Interviewer: The target is the BolA/IbaG family iron-sulfur metabolism protein from Buchnera aphidicola.

Target sequence: MKKIIKSLLLKAIPLKKVYIKGDDYHLIIIAIGKIFINKNERERQQKIYSPLKTLILSNKIHALTIETYSPKEWEEYEKKNKI

Starting antibody Fv, numbered sequentially along each chain: VH: QVQLVQSGAEVKKPGSSVKVSCKASGYSIIRGEMHWVRQAPGQGLEWIGYIYLVKEKIEYNQKFKDKATITADESTNTAYMELSSLRSEDTAVYYCARLSFYSSYWGQGTLVTVSS VL: DIQMTQSPSTLSASVGDRVTITCSASSSITFLHWYQQKPGKAPKLLIYTASNLASGVPARFSGSGSGTEFTLTISSLQPDDFATYYCHQDNTAPYTFGQGTKVEVK

Co-folded model of the target and the binder:
């Protein structure tokens, strides 16, 4: 499941990086890309959700958390959580 | 299985404060926006603000910036909203809500009644 | 702030009626949602982003519109559909709701 989701996202969206955590019950998607610059959270979530809509509607994903970062936002997050 | 359970109803005097809690289960509250919405008796819905702890973002409706303080505690998976300097017009049901692009999960609401 | 104006404020209808509720935004938006609320209950998402049916919502509900004008339609009203309906935008903070439309028994 995780490899399929990662492949779908990277094919559909110009992302720098994708991390997928969790299990079949609750999936967490962390997406990093310049495409998120100057986008509100709804716009960002729409971009991640759209390629996955068929999988979600087929009830193969029970719960989904979508986290999105610009490259700068991700760099700042890493500094605070890695030092 | 996402569930939001709020603290119970409160009766408060004008000038006092109240802190409403919202405990989440089925996901970690730090990894998404937790919104607060109020509904005065017989009235519509009014957005107060949200917290998104992982991104260190809190945003308030300007109307409520001097009234409401939104916080969250990762260790207890609980969000809070404190209302200060209560007045009778603050009487309302207060909801916490996890809102995403395609779904919404709401707490059961907390009635705050402000009366002398 | 983006003002959301619903019409009508109250609507009397019978089971089986086609019900149409409109929502007008003071400026152009993309992220317009419809909620249903029954007395003493939290709102329930019906339609997200103008026209997408939320999970578990009956197919008799549909949404349409773009820009500043949006419509919620119930194709054949059922007893469970007597409720108050709100449009909501989360395009631009402060995120605002319409004033509501009460659908009540004729």

Every structure and binding effect here is a computer prediction rather than a measurement.

What happens with heavy S28T and E33Q?

Designer: Both are in CDR-H1. Ser28 makes no lasting contact, while Glu33 rests against the target's Glu41, acid beside acid. The design is a better predicted binder and becomes the parent sequence. Gln33 keeps that contact without the charge, and Thr28 stays uninvolved. Heavy Phe101 gains a backbone hydrogen bond to target Arg42, though some contacts with Glu41 and Glu67 fade. Relief of repulsion is the likely reason, but the two mutations are not separated.

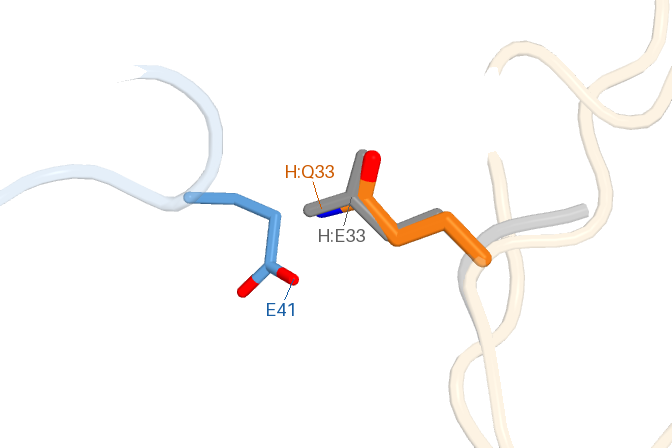
Heavy E33Q beside Glu41, with the old side chain gray, the new one orange and target residues blue. Only one of the repeated predictions is pictured each time, with dashes for its possible hydrogen bonds; the description keeps to bonds found in a majority of the models.

Interviewer: What about tryptophans, with heavy R31W, heavy Y102W and light F31W?

Designer: Heavy Arg31 forms a salt bridge with target Glu67, near Lys21. Heavy Tyr102 lies against Tyr49 and Ile56, and light Phe31 against Arg42, Glu43 and Gln46. The calculation strongly disfavors the combination and yields no reliable complex. The lost salt bridge or the added bulk could be responsible.

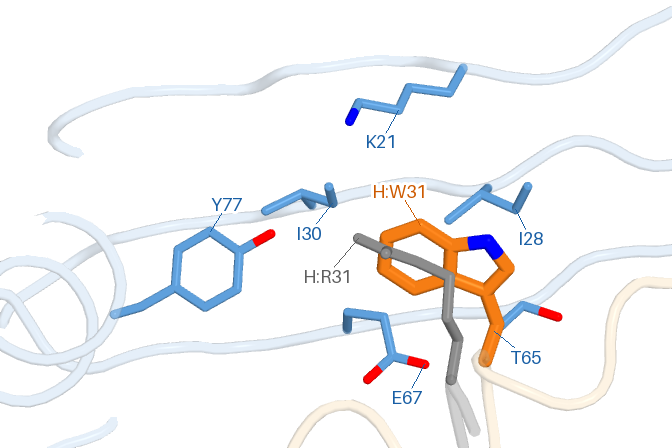
Heavy R31W with target residues including Lys21, Ile28 and Glu67.

Interviewer: And heavy Y52F?

Designer: Tyr52, in CDR-H2, only grazes the target's Glu41, Ile66 and Glu67. Removing its hydroxyl is expected to reduce affinity sharply. Phe52 still brushes Glu41, and heavy Arg31 and Lys55 even regain contacts, so the interface does not explain the drop.

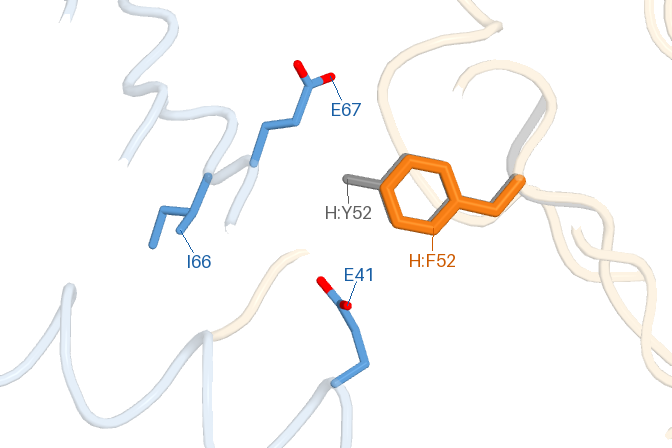
Heavy Y52F near target Glu41, Ile66 and Glu67.

Interviewer: Suppose heavy Q33Y is paired with light Y48D.

Designer: Gln33 touches target Glu41, and Tyr48, in the light framework, hydrogen-bonds to target Tyr49. By the model, this design is much less likely to bind. Tyr33 adds a hydrogen bond to Glu41 and Asp48 forms a salt bridge with Arg42, but heavy Arg98 loses its bond to Thr65 and heavy Ser100 its bond to Arg42. The new interactions seem to come at the cost of the existing fit.

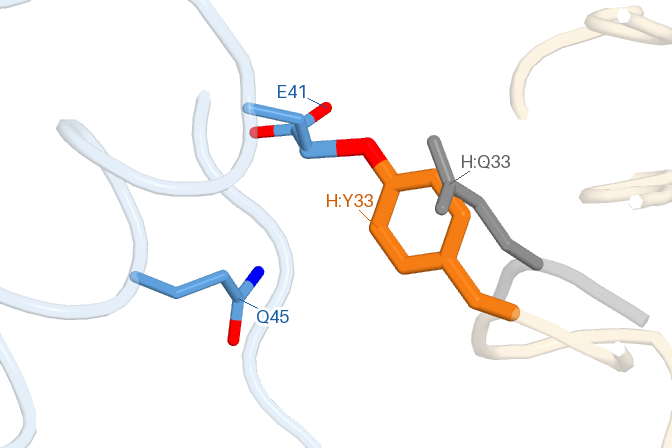
Heavy Q33Y with target Glu41 and Gln45.

Interviewer: How do heavy G26N, heavy F101H and light T49F fare?

Designer: Heavy Gly26 just reaches target His26, and light Thr49 just reaches Gln46. Phe101, in CDR-H3, lies along a target helix, against Arg42, Gln45, Gln46 and Tyr49. The result is a far poorer predicted binder, with no dependable placement on the target. I suspect the smaller, more polar histidine covers that helix badly, though either other mutation could contribute.

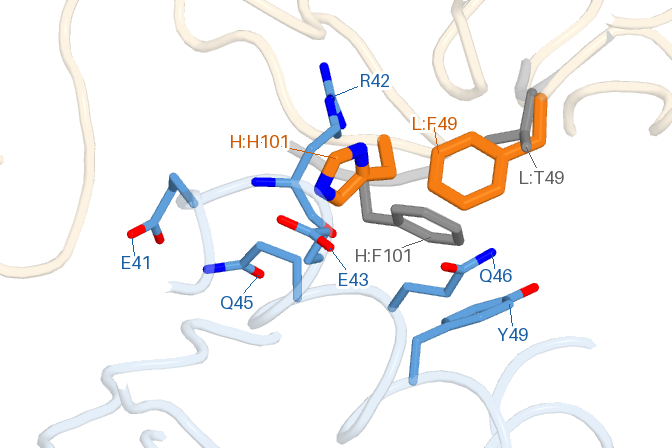
Heavy F101H and light T49F, overlaid on the parent complex, near target Arg42, Gln45, Gln46 and Tyr49.

Interviewer: What does heavy S100M do?

Designer: Ser100, in CDR-H3, makes a backbone hydrogen bond to target Arg42. Methionine is disfavored by the calculation, even though it keeps the bond and adds contact with Leu64. A long, flexible side chain may be awkward here, but the contacts show no clear cause.

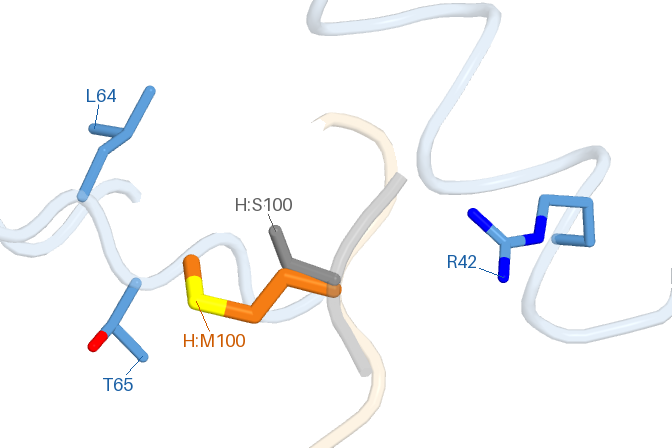
Heavy S100M with target Arg42, Leu64 and Thr65.

Interviewer: And heavy Y102W by itself?

Designer: Tyr102 sits against the target's Tyr49 and Ile56. Predicted affinity is essentially unchanged, so the parent sequence stays. Trp102 touches Tyr49, Leu64 and Ile66, while heavy Phe101 loses its backbone bond to Arg42, perhaps an even trade. This hydrophobic patch apparently accepts a larger ring, so the earlier triple-tryptophan result probably involves the mutations at heavy or light position 31.

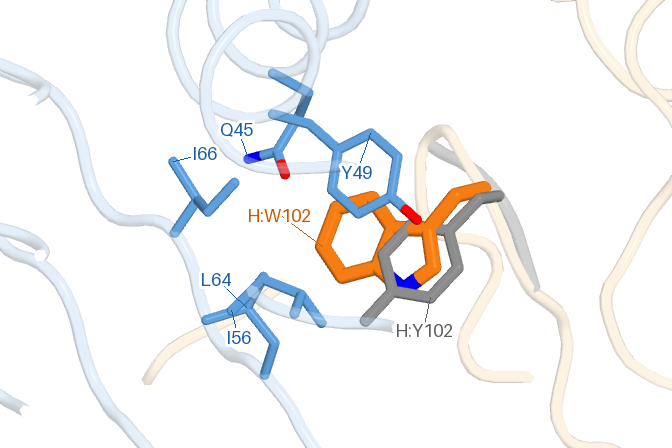
Heavy Y102W among target Tyr49, Ile56, Leu64 and Ile66.

Interviewer: What if heavy Q33Y comes with heavy Y52K?

Designer: Both old residues are by target Glu41, Gln33 in steady contact and Tyr52 at the fringe. The pair is expected to reduce affinity greatly, and no convincing complex emerges. Lysine might seem suited to nearby Glu41 and Glu67, but charge matching is evidently not enough. Each position has already featured in a disfavored design, so I cannot single one out.

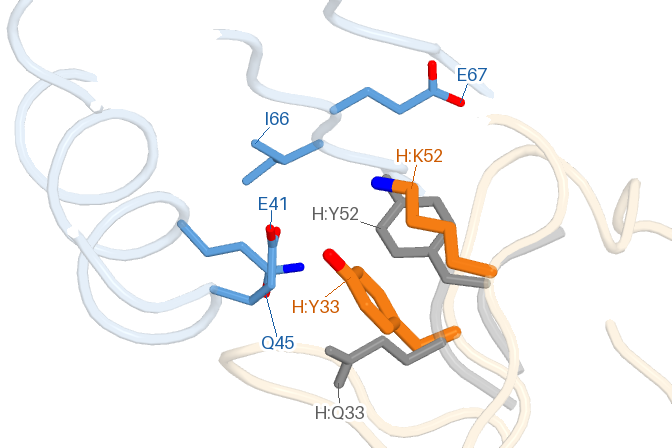
Heavy Q33Y and Y52K near target Glu41, Gln45, Ile66 and Glu67.

Interviewer: What comes of heavy G32N?

Designer: Gly32, in CDR-H1, has no side chain and no stable target contact. With asparagine the antibody is more likely to bind, by the model, and this becomes the parent sequence. Asn32 nestles against Thr65 on a target strand and hydrogen-bonds to it, while heavy Arg98 gives up its own bond there. A compact amide seems to have the right reach for that threonine.

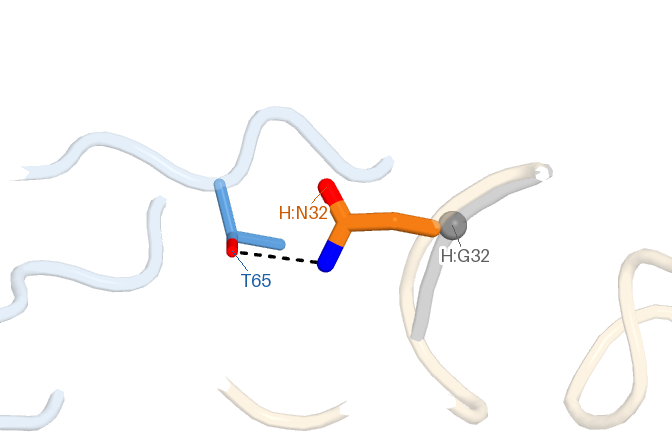
Heavy G32N beside target Thr65.

Interviewer: How about heavy Y102A with light D90G?

Designer: Tyr102 contacts target Tyr49, and Asp90, in CDR-L3, forms a salt bridge with target Arg42. Trimming both is heavily disfavored by the calculation. Ala102 still reaches Tyr49, but Gly90 merely skims Asn40 and Arg42, and heavy Ser100 and Phe101 lose their backbone bonds to Arg42. Asp90 may hold the arginine in place for those partners, although the missing ring could matter too.

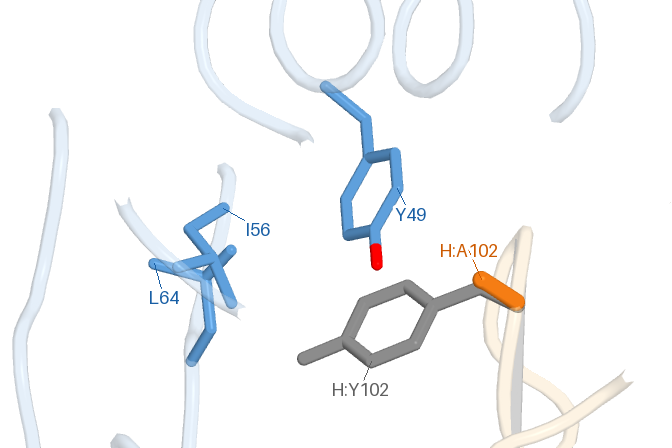
Heavy Y102A with target Tyr49, Ile56 and Leu64.

Interviewer: And heavy I29L, L53P and S100T?

Designer: Ile29 in CDR-H1 and Leu53 in CDR-H2 have no regular target partners, while Ser100 has its backbone bond to Arg42. Together the mutations are expected to enhance affinity, and all three enter the parent sequence. Thr100 retains the bond, and Leu29 and Pro53 remain out of contact. Proline and threonine might steady their loops, but the contacts neither account for the gain nor identify its source.

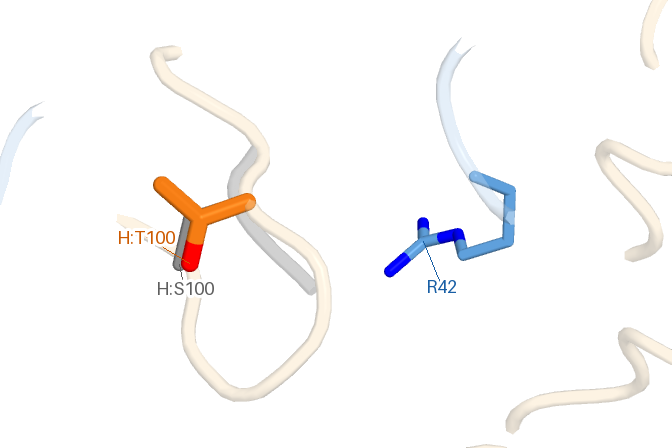
Heavy S100T beside target Arg42.

Interviewer: What is the effect of heavy N32W?

Designer: Asn32 touches and hydrogen-bonds to target Thr65. Tryptophan gives a poorer predicted binder. Its ring lies against Glu41 and Gln45 instead, and heavy Val54 loses contact with Glu67 and Tyr77. The bulk probably shifts the heavy loops, and new contacts around Glu41 do not seem to compensate.

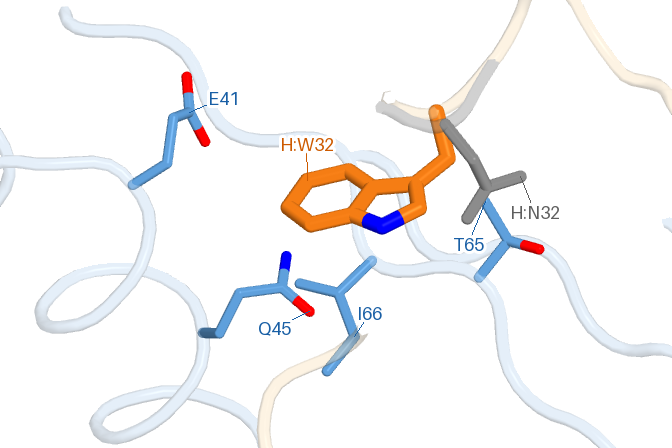
Heavy N32W among target Glu41, Gln45, Thr65 and Ile66.

Interviewer: Take heavy E56Q, heavy Y102S and light F31E.

Designer: Heavy Glu56 forms a salt bridge with target Lys80, heavy Tyr102 covers Tyr49 and Leu64, and light Phe31 spans Arg42, Glu43 and Gln46. The model makes this design far less likely to bind. Gln56 holds Lys80 by a hydrogen bond, Ser102 leaves the hydrophobic patch, and light Glu31 gains a salt bridge to Arg42 but lets go of Glu43 and Gln46. Plausibly the new charge pair cannot repay the loss of the rings and the Lys80 bridge.

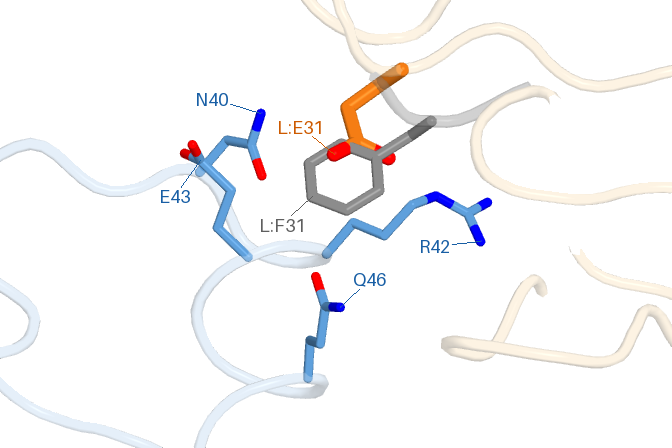
Light F31E with target Asn40, Arg42, Glu43 and Gln46.

Interviewer: Where does heavy K55S lead?

Designer: Lys55, in CDR-H2, hydrogen-bonds to the backbone of target Thr68 and lies against Tyr69, despite the positive Arg44 nearby. Serine is expected to reduce affinity severely, and the antibody no longer has a trustworthy binding position. It is presumably too short to reach that strand. The lysine's contacts appear to outweigh any repulsion.

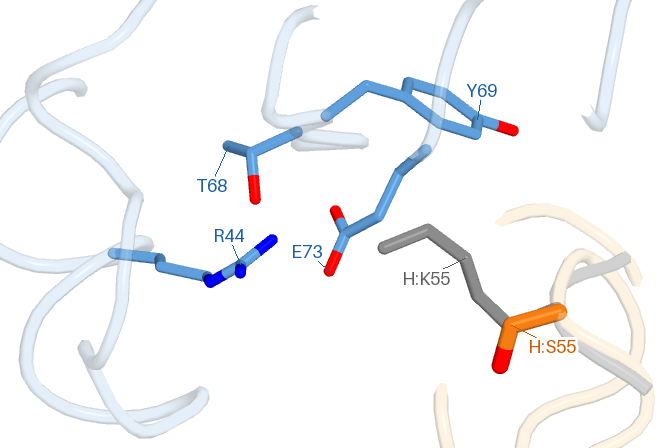
Heavy K55S, overlaid on the parent complex, near target Arg44, Thr68, Tyr69 and Glu73.

Interviewer: And heavy Y102Q?

Designer: Tyr102 rests on the target's Tyr49 and Leu64. Glutamine makes a poorer predicted binder, keeping Tyr49 but losing Leu64. Since tryptophan was tolerated, this patch probably prefers a broad aromatic face to a slender polar chain.

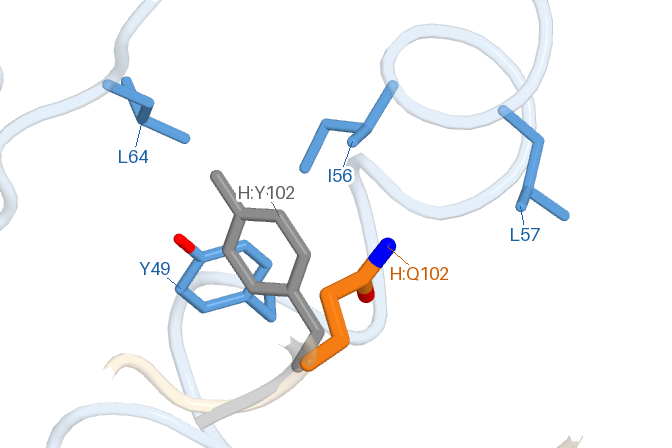
Heavy Y102Q with target Tyr49, Ile56, Leu57 and Leu64.

Interviewer: Which design comes out best overall?

Designer: The one carrying heavy S28T, I29L, G32N, E33Q, L53P and S100T, with the light chain unchanged. It is a far better predicted binder than the start, with a confidently modelled interface.

Its sequence is: VH: QVQLVQSGAEVKKPGSSVKVSCKASGYTLIRNQMHWVRQAPGQGLEWIGYIYPVKEKIEYNQKFKDKATITADESTNTAYMELSSLRSEDTAVYYCARLTFYSSYWGQGTLVTVSS VL: DIQMTQSPSTLSASVGDRVTITCSASSSITFLHWYQQKPGKAPKLLIYTASNLASGVPARFSGSGSGTEFTLTISSLQPDDFATYYCHQDNTAPYTFGQGTKVEVK

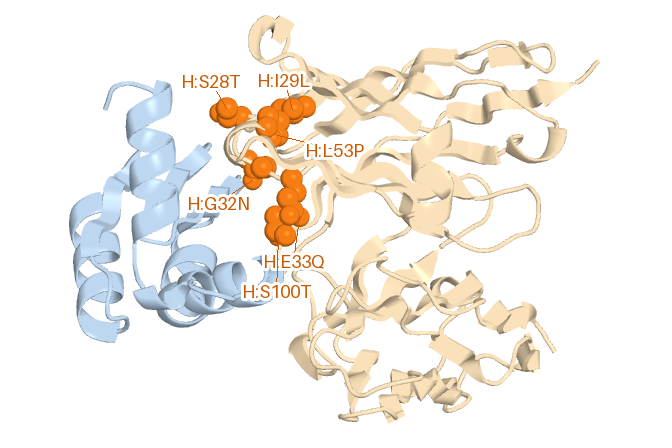
The final complex, with the target pale blue, the antibody pale orange and side chains that differ from the start as orange spheres.

Interviewer: So what does this target want from a binder?

Designer: The predictions favor surrounding the target's Arg42 with light Asp90, light Phe31 and the backbone of heavy Thr100 and Phe101. They favor aromatic rings at heavy 101, along the helix, and heavy 102, over target Tyr49 and Leu64. On the strands, they favor a small amide at heavy 32 for Thr65 and the long heavy Lys55 for Thr68 and Tyr69. Near target Glu41, they favor a neutral glutamine at heavy 33 and keeping heavy Tyr52. The salt bridges from heavy Arg31 to Glu67 and heavy Glu56 to Lys80 also persist. Support for heavy 31, 33, 56 and 101 and for the light positions comes only from combined mutations.

The calculations argue against bulky residues at heavy 32 or 100, shortening heavy Lys55, and trading interface rings for small or polar side chains, even where a new salt bridge appears.